# Mutating a minibinder against a DUF488 family protein

A proline sits in a helix on the surface of the target, a DUF488 family protein, offering its nonpolar ring to a partner. Valine and leucine side chains lie nearby, along with charged residues and a pair of glutamines. A helical minibinder of 73 residues was modelled against this site.

Target sequence: MSINKVTLQRVYDVEPPYQANTFLVDRLWPRGISKARLEGVVWLKEVAPDNALRQWFHQHLDWPEFVIRYRAQLNNSTAWEPLLAVLKQQPITLLYGSRDEQNNQAVVLRDFLLSKL

Starting binder sequence: DLAEEIVAEMSKRELDAWIKMLADGFELEPEDFEKMSEEEVERFIERVRRKYAPSFARIAKLALRRWLEYKRQ

Modelled complex:
Amino acid sequence: MSINKVTLQRVYDVEPPYQANTFLVDRLWPRGISKARLEGVVWLKEVAPDNALRQWFHQHLDWPEFVIRYRAQLNNSTAWEPLLAVLKQQPITLLYGSRDEQNNQAVVLRDFLLSKL
Amino acid sequence: DLAEEIVAEMSKRELDAWIKMLADGFELEPEDFEKMSEEEVERFIERVRRKYAPSFARIAKLALRRWLEYKRQ
Repeated sequence: MSINKVTLQRVYDVEPPYQANTFLVDRLWPRGISKARLEGVVWLKEVAPDNALRQWFHQHLDWPEFVIRYRAQLNNSTAWEPLLAVLKQQPITLLYGSRDEQNNQAVVLRDFLLSKL
Repeated sequence: DLAEEIVAEMSKRELDAWIKMLADGFELEPEDFEKMSEEEVERFIERVRRKYAPSFARIAKLALRRWLEYKRQ
């Protein structure tokens, strides 16, 4: 595995053991997933879209605008910096719960982190 | 050592953020680490080793020790 690689996996589609440097980037703990199932995974809820943005997107379903707002949230936060510090030297894996594998917050976060390299 | 490289490349801002993340994972505040004796730090690192992968726990150990050195200047 080369450096600067970010792998995205849907949390419901994977089982332990996980690769080193695996982070759950959902704000809320995924329904139906036990703590034991995610042993070793770092839950980094502060990097996920905040509750206001989540509620806004639920009402508007405007993906391009979500991307703009979520990147603005990230730009005003340091919560992503631990991920970047590791990513500079090691691959990381981001777990997400959304059923939409193309339009989810982990995709936006990956692209954001890559832009910071 | 890869963990050493990761920690050595952290800016002060990145180190602060990393320690905040570490504290949050154990329902602590960064200030709680400042009050720890050397023995308490070692016991905490054992908690980290039990919760996370060995490579991640080594990063956490090095980051915490560097952060404490910085805070105690």

In the starting model, A17, W18 and M21 of the binder's second helix gathered around that proline, P82, while R13 and E14 formed salt bridges with target E81 and K88, respectively. Binder L2, I6 and M10 lay along target A85, V86, Q89 and Q90, and binder Y52 and F56 met target V42.

All structures were computer models, and the effects on binding were predicted from them rather than measured. Each mutant was made from, and compared with, the current lead, meaning the best design up to that point.

## 1. R to K at position 65

Binder R65, in helix 5, had no consistent contact with the target. With lysine in its place, predicted affinity was essentially unchanged, and the starting design remained the lead. K65 also stayed clear of the target, as might be expected of a conservative exchange outside the interface. Elsewhere, binder D24 came close to the like-charged target E46, with no evident net cost.

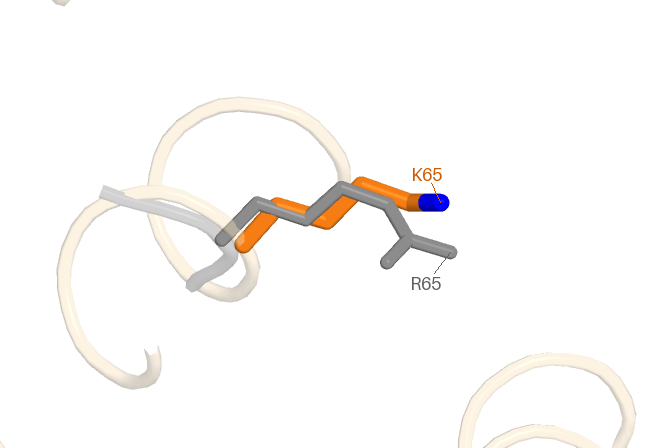
R to K at binder position 65, with the old side chain gray and the new one orange; target residues, blue in other close-ups, are too distant to appear. Dashes in these pictures mark polar contacts in a single prediction; the discussion ignores those that don't recur across predictions.

## 2. R to H at position 13

Binder R13 lay against target E81 and paired with its negative charge. Histidine lowered predicted affinity and was not kept. The mutant could not be placed reliably on the target, so its contacts were unknown. Shorter and mostly neutral, histidine was probably a poor substitute for arginine beside a glutamate.

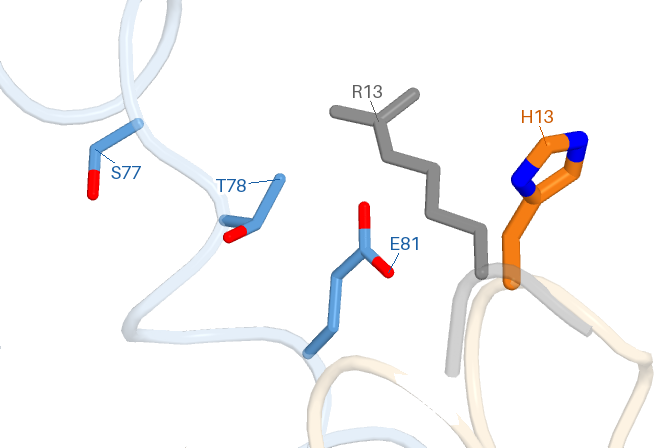
R to H at binder position 13, with target S77, T78 and E81.

## 3. M to E at position 21

The side chain of binder M21 rested on target L44 and P82. Predicted affinity fell sharply with glutamate, and the mutation was discarded. No dependable bound arrangement emerged. A likely cause was the cost of stripping water from a carboxylate to set it against a nonpolar patch.

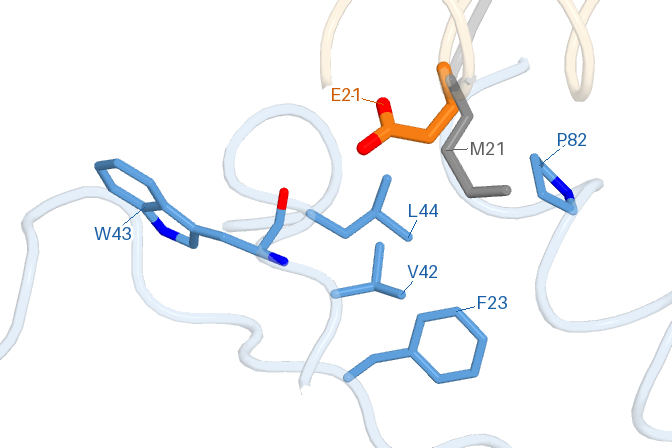
M to E at binder position 21, overlaid on the earlier design's pose, with target F23, V42, W43, L44 and P82.

## 4. M to G at position 21

Glycine removed the binder side chain that had touched target L44 and P82. Predicted affinity fell, though less than with glutamate, and M21 stayed. The binding geometry was again uncertain. Together, the two mutants suggested that leaving this patch uncovered was costly and putting a charge on it more so. Glycine may also have loosened the helix.

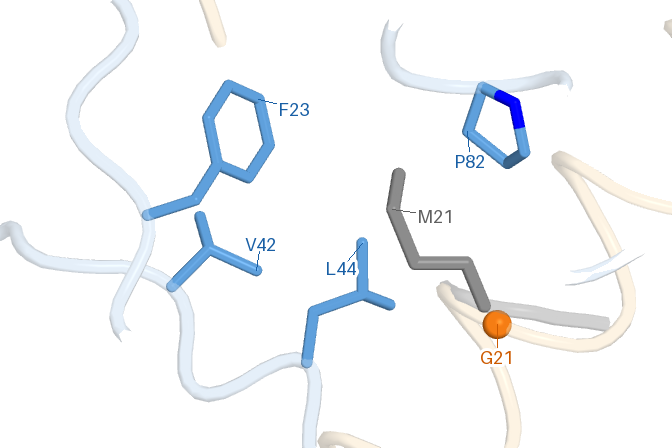
M to G at binder position 21, overlaid on the earlier design's pose, with target F23, V42, L44 and P82.

## 5. A to Q at position 17

The methyl group of binder A17 sat directly against target P82. Glutamine brought a large fall in predicted affinity and was rejected. Modelling gave no trustworthy placement, but the longer, polar side chain may have lacked room where the helices met.

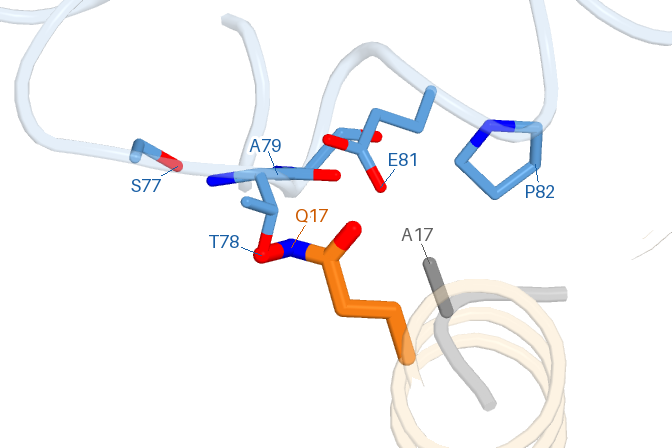
A to Q at binder position 17, with target T78, E81 and P82 among the residues drawn.

## 6. A to F at position 17

Phenylalanine put an aromatic ring where binder A17 had touched target P82. Predicted affinity dropped steeply, so alanine was retained. The position of this mutant on the target was also unresolved. Because both a polar and a nonpolar replacement had fared badly, size seemed a better explanation than polarity.

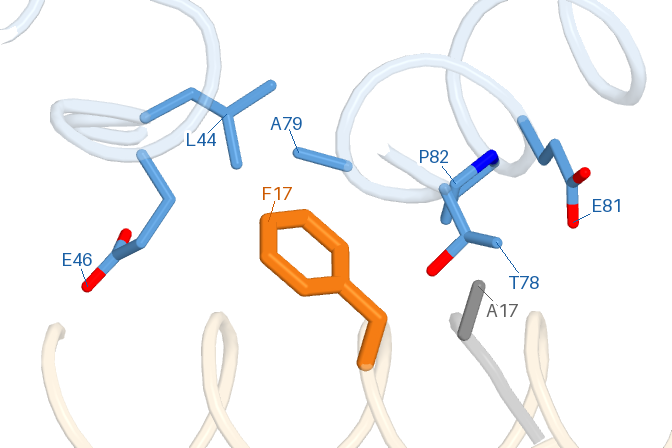
A to F at binder position 17, with nearby target residues including L44, T78, E81 and P82.

## 7. E to K at position 14

Binder E14 formed a salt bridge with target K88, and lysine reversed its charge. The result was a large fall in predicted affinity, leaving the current lead in place. Although no reliable complex was obtained, the mutation presumably replaced an attraction with repulsion between lysines.

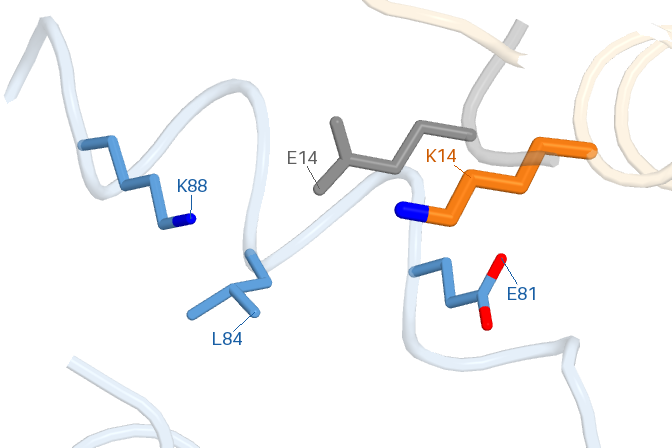
E to K at binder position 14, with target E81, L84 and K88.

## 8. R to M at position 13

Methionine offered a long, uncharged chain in place of binder R13, the salt-bridge partner of target E81. Predicted affinity fell, and arginine stayed. The model left the new contacts uncertain. Taken with the histidine mutant, this suggested that a positive charge near E81 mattered and that a flexible chain alone was insufficient.

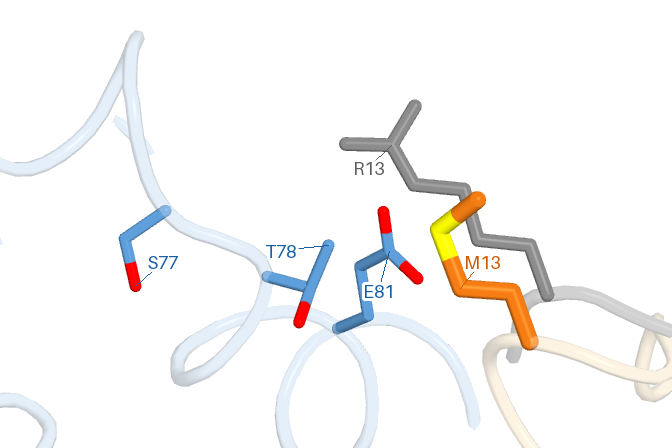
R to M at binder position 13, with target S77, T78 and E81.

## 9. G to Q at position 25

Binder G25, one helical turn beyond M21, made no lasting contact with the target. Predicted affinity rose sharply with glutamine, and this mutant became the current lead. Q25 formed a hydrogen bond to the backbone of target W43, in a loop. Loops often leave backbone groups free for a side-chain amide to engage, which probably explained much of the gain. Replacing glycine may also have steadied helix 2.

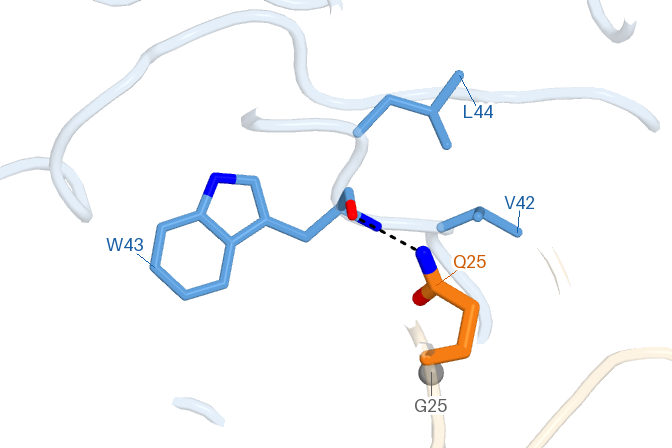
G to Q at binder position 25, with target V42, W43 and L44.

## 10. F to W at position 56

In helix 5, binder F56 leaned on target V42. Enlarging it to tryptophan made predicted affinity fall steeply, and the mutation was dropped. W56 still touched V42, so the contacts alone did not explain the loss. The larger ring may have fitted less comfortably.

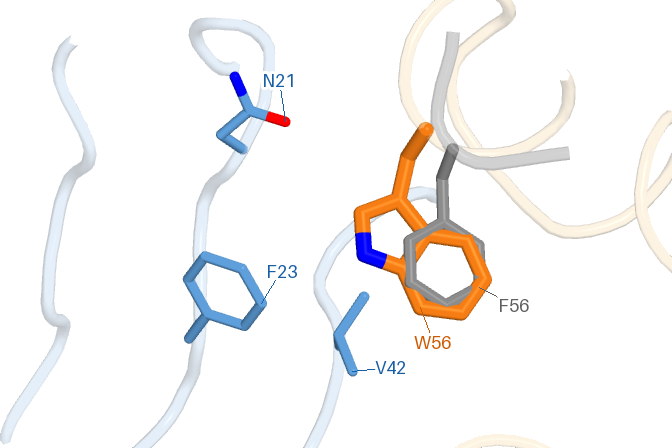
F to W at binder position 56, with target N21, F23 and V42.

## 11. E to D at position 14

In the current lead, binder E14 paired with target K88 while lying near the like-charged target E81. Aspartate, shorter by one methylene group, caused a large fall in predicted affinity and was not adopted. D14 touched target A85 but made no salt bridge. Alongside the lysine result, this implied a need for both negative charge and enough length to reach K88.

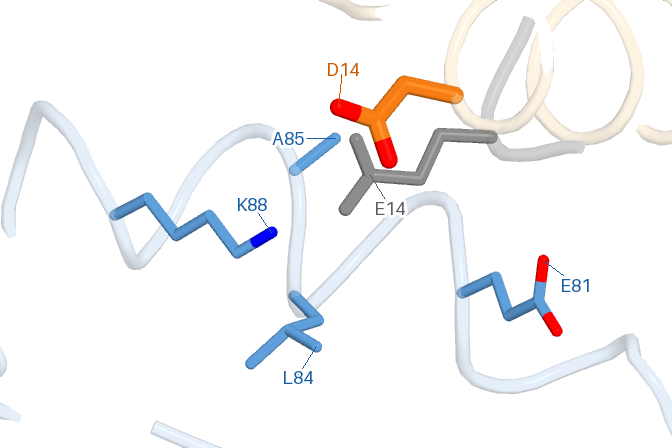
E to D at binder position 14, with target E81, L84, A85 and K88.

## 12. A to M at position 17

Flexible methionine replaced binder A17, which still sat against target P82. Predicted affinity fell a long way, and the current lead stood. M17 touched target T78, E81 and P82, while binder R13 lost its packing against E81. As with glutamine and phenylalanine, added bulk probably disturbed a close fit, even though the new side chain touched more of the target.

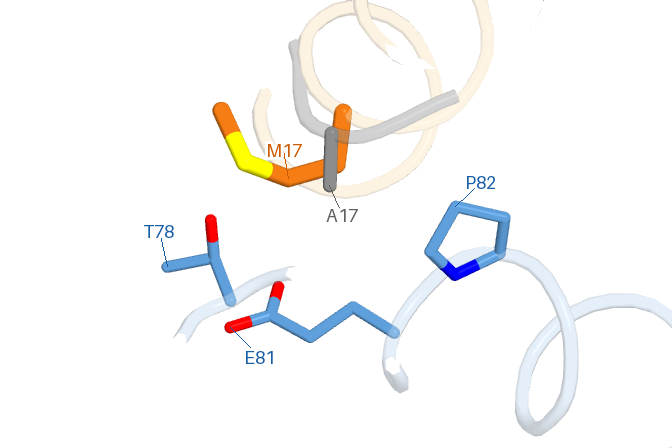
A to M at binder position 17, with target T78, E81 and P82.

## 13. E to L at position 5

Binder E5, in helix 1, only grazed target Q89. Leucine raised predicted affinity and was carried forward together with Q25. L5 settled against Q89. Glutamine has a polar tip but a hydrocarbon stem, which may have given leucine a useful surface to cover.

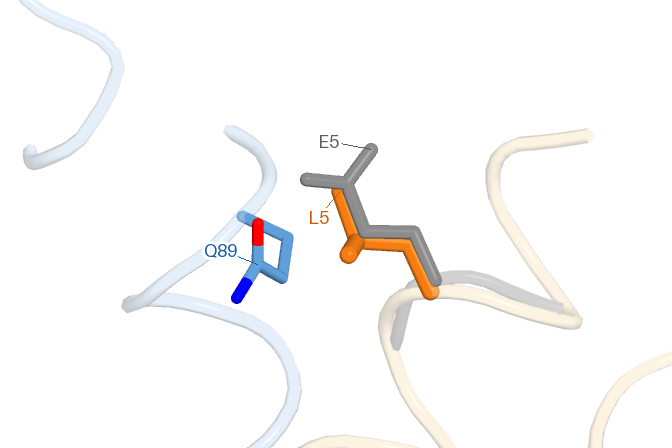
E to L at binder position 5, with target Q89.

## 14. D to E at position 32

Binder D32, in helix 3, had no regular partner on the target. Predicted affinity held about level with glutamate, so the current lead was kept. E32 found no partner either, consistent with a mutation that preserved charge away from the interface.

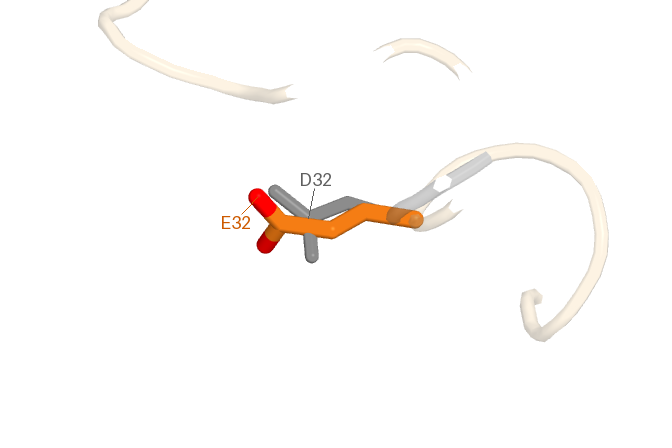
D to E at binder position 32, with no target residue near enough to draw.

## 15. F to W at position 56

Tryptophan replaced binder F56, the neighbour of target V42, this time in the lead containing L5. Predicted affinity again fell sharply, and phenylalanine stayed. W56 touched target F23 as well as V42, and binder E14 was no longer close to target E81. Both changes might have seemed favorable, so neither explained the fall. A poor fit of the larger ring remained plausible.

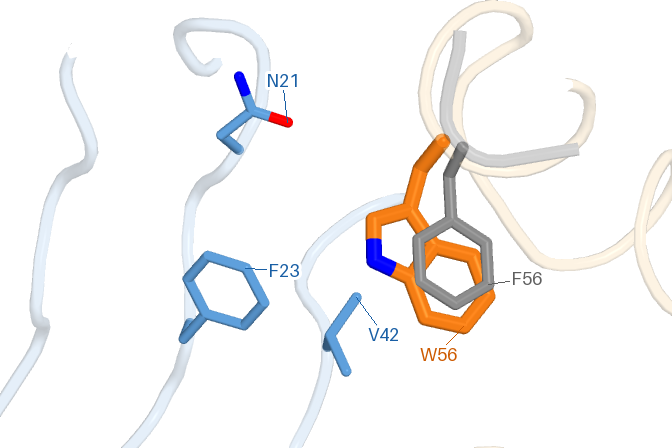
F to W at binder position 56, shown beside target N21, F23 and V42.

## 16. F to L at position 56

Leucine put a smaller, branched side chain where binder F56 had met target V42. A fall in predicted affinity followed, milder than with tryptophan, and the mutant was set aside. L56 touched target N21 instead of V42, while binder I6 regained contact with target Q90. Phenylalanine apparently suited the space, reaching V42 without the bulk of tryptophan.

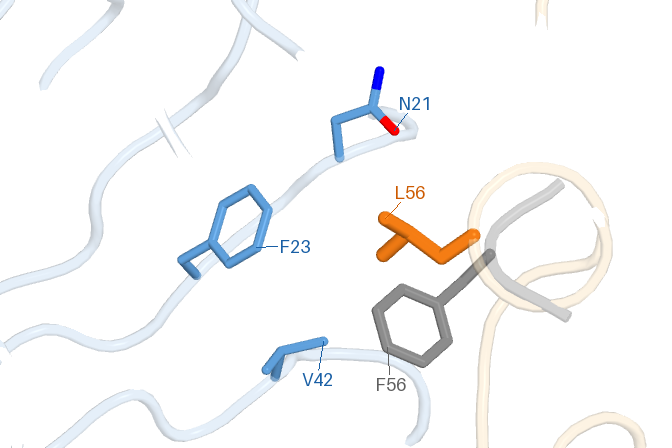
F to L at binder position 56, with target N21, F23 and V42.

## 17. L to V at position 2

Near the start of helix 1, binder L2 rested against target Q90. With valine, predicted affinity rose, and the mutant became the current lead. V2 touched the same glutamine, so the contacts gave no clear reason for the gain. The more compact side chain may have been easier to accommodate.

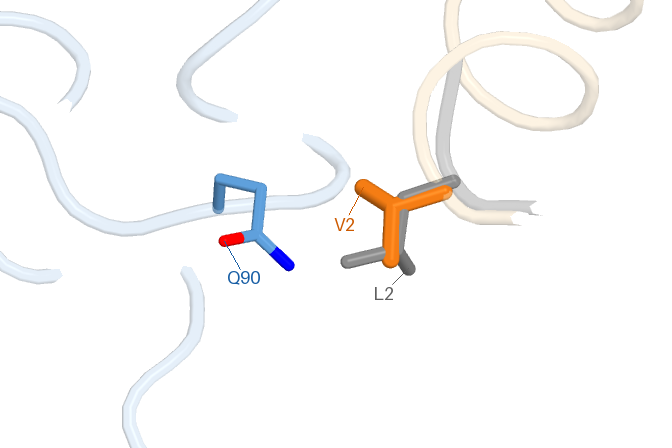
L to V at binder position 2, with target Q90.

## The final design and what the target favored

Mutant 17 was the best design overall. It combined L to V at position 2, E to L at position 5 and G to Q at position 25. Its interface was modelled with confidence, and its predicted affinity was far above that of the starting design.

Final binder sequence: DVAELIVAEMSKRELDAWIKMLADQFELEPEDFEKMSEEEVERFIERVRRKYAPSFARIAKLALRRWLEYKRQ

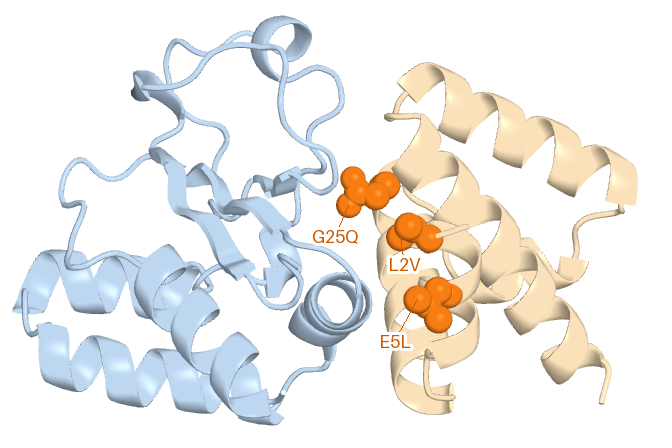
The final complex, with the target pale blue, the binder pale orange and the side chains that differ from the start as orange spheres.

The predictions favored a close, nonpolar fit around target P82, supplied by binder A17, W18 and M21. Position 17 did best small, and position 21 with a hydrophobic chain reaching target L44. Beside this core, the models preferred arginine at position 13 against target E81, although that salt bridge was absent from the final complex, and glutamate at position 14 to reach target K88. Phenylalanine was the best residue tried at position 56, against target V42. Binder I6, M10, W18 and Y52 also lined the interface, but their preferences went untested.

The predicted gains came from around the core: glutamine at position 25 bonding to the backbone of target W43, leucine at position 5 against target Q89, and valine at position 2 against target Q90. The predictions argued against bulk at position 17, an acidic residue or glycine at 21, loss of the positive charge at 13, a shortened or reversed charge at 14, and either tryptophan or leucine at 56.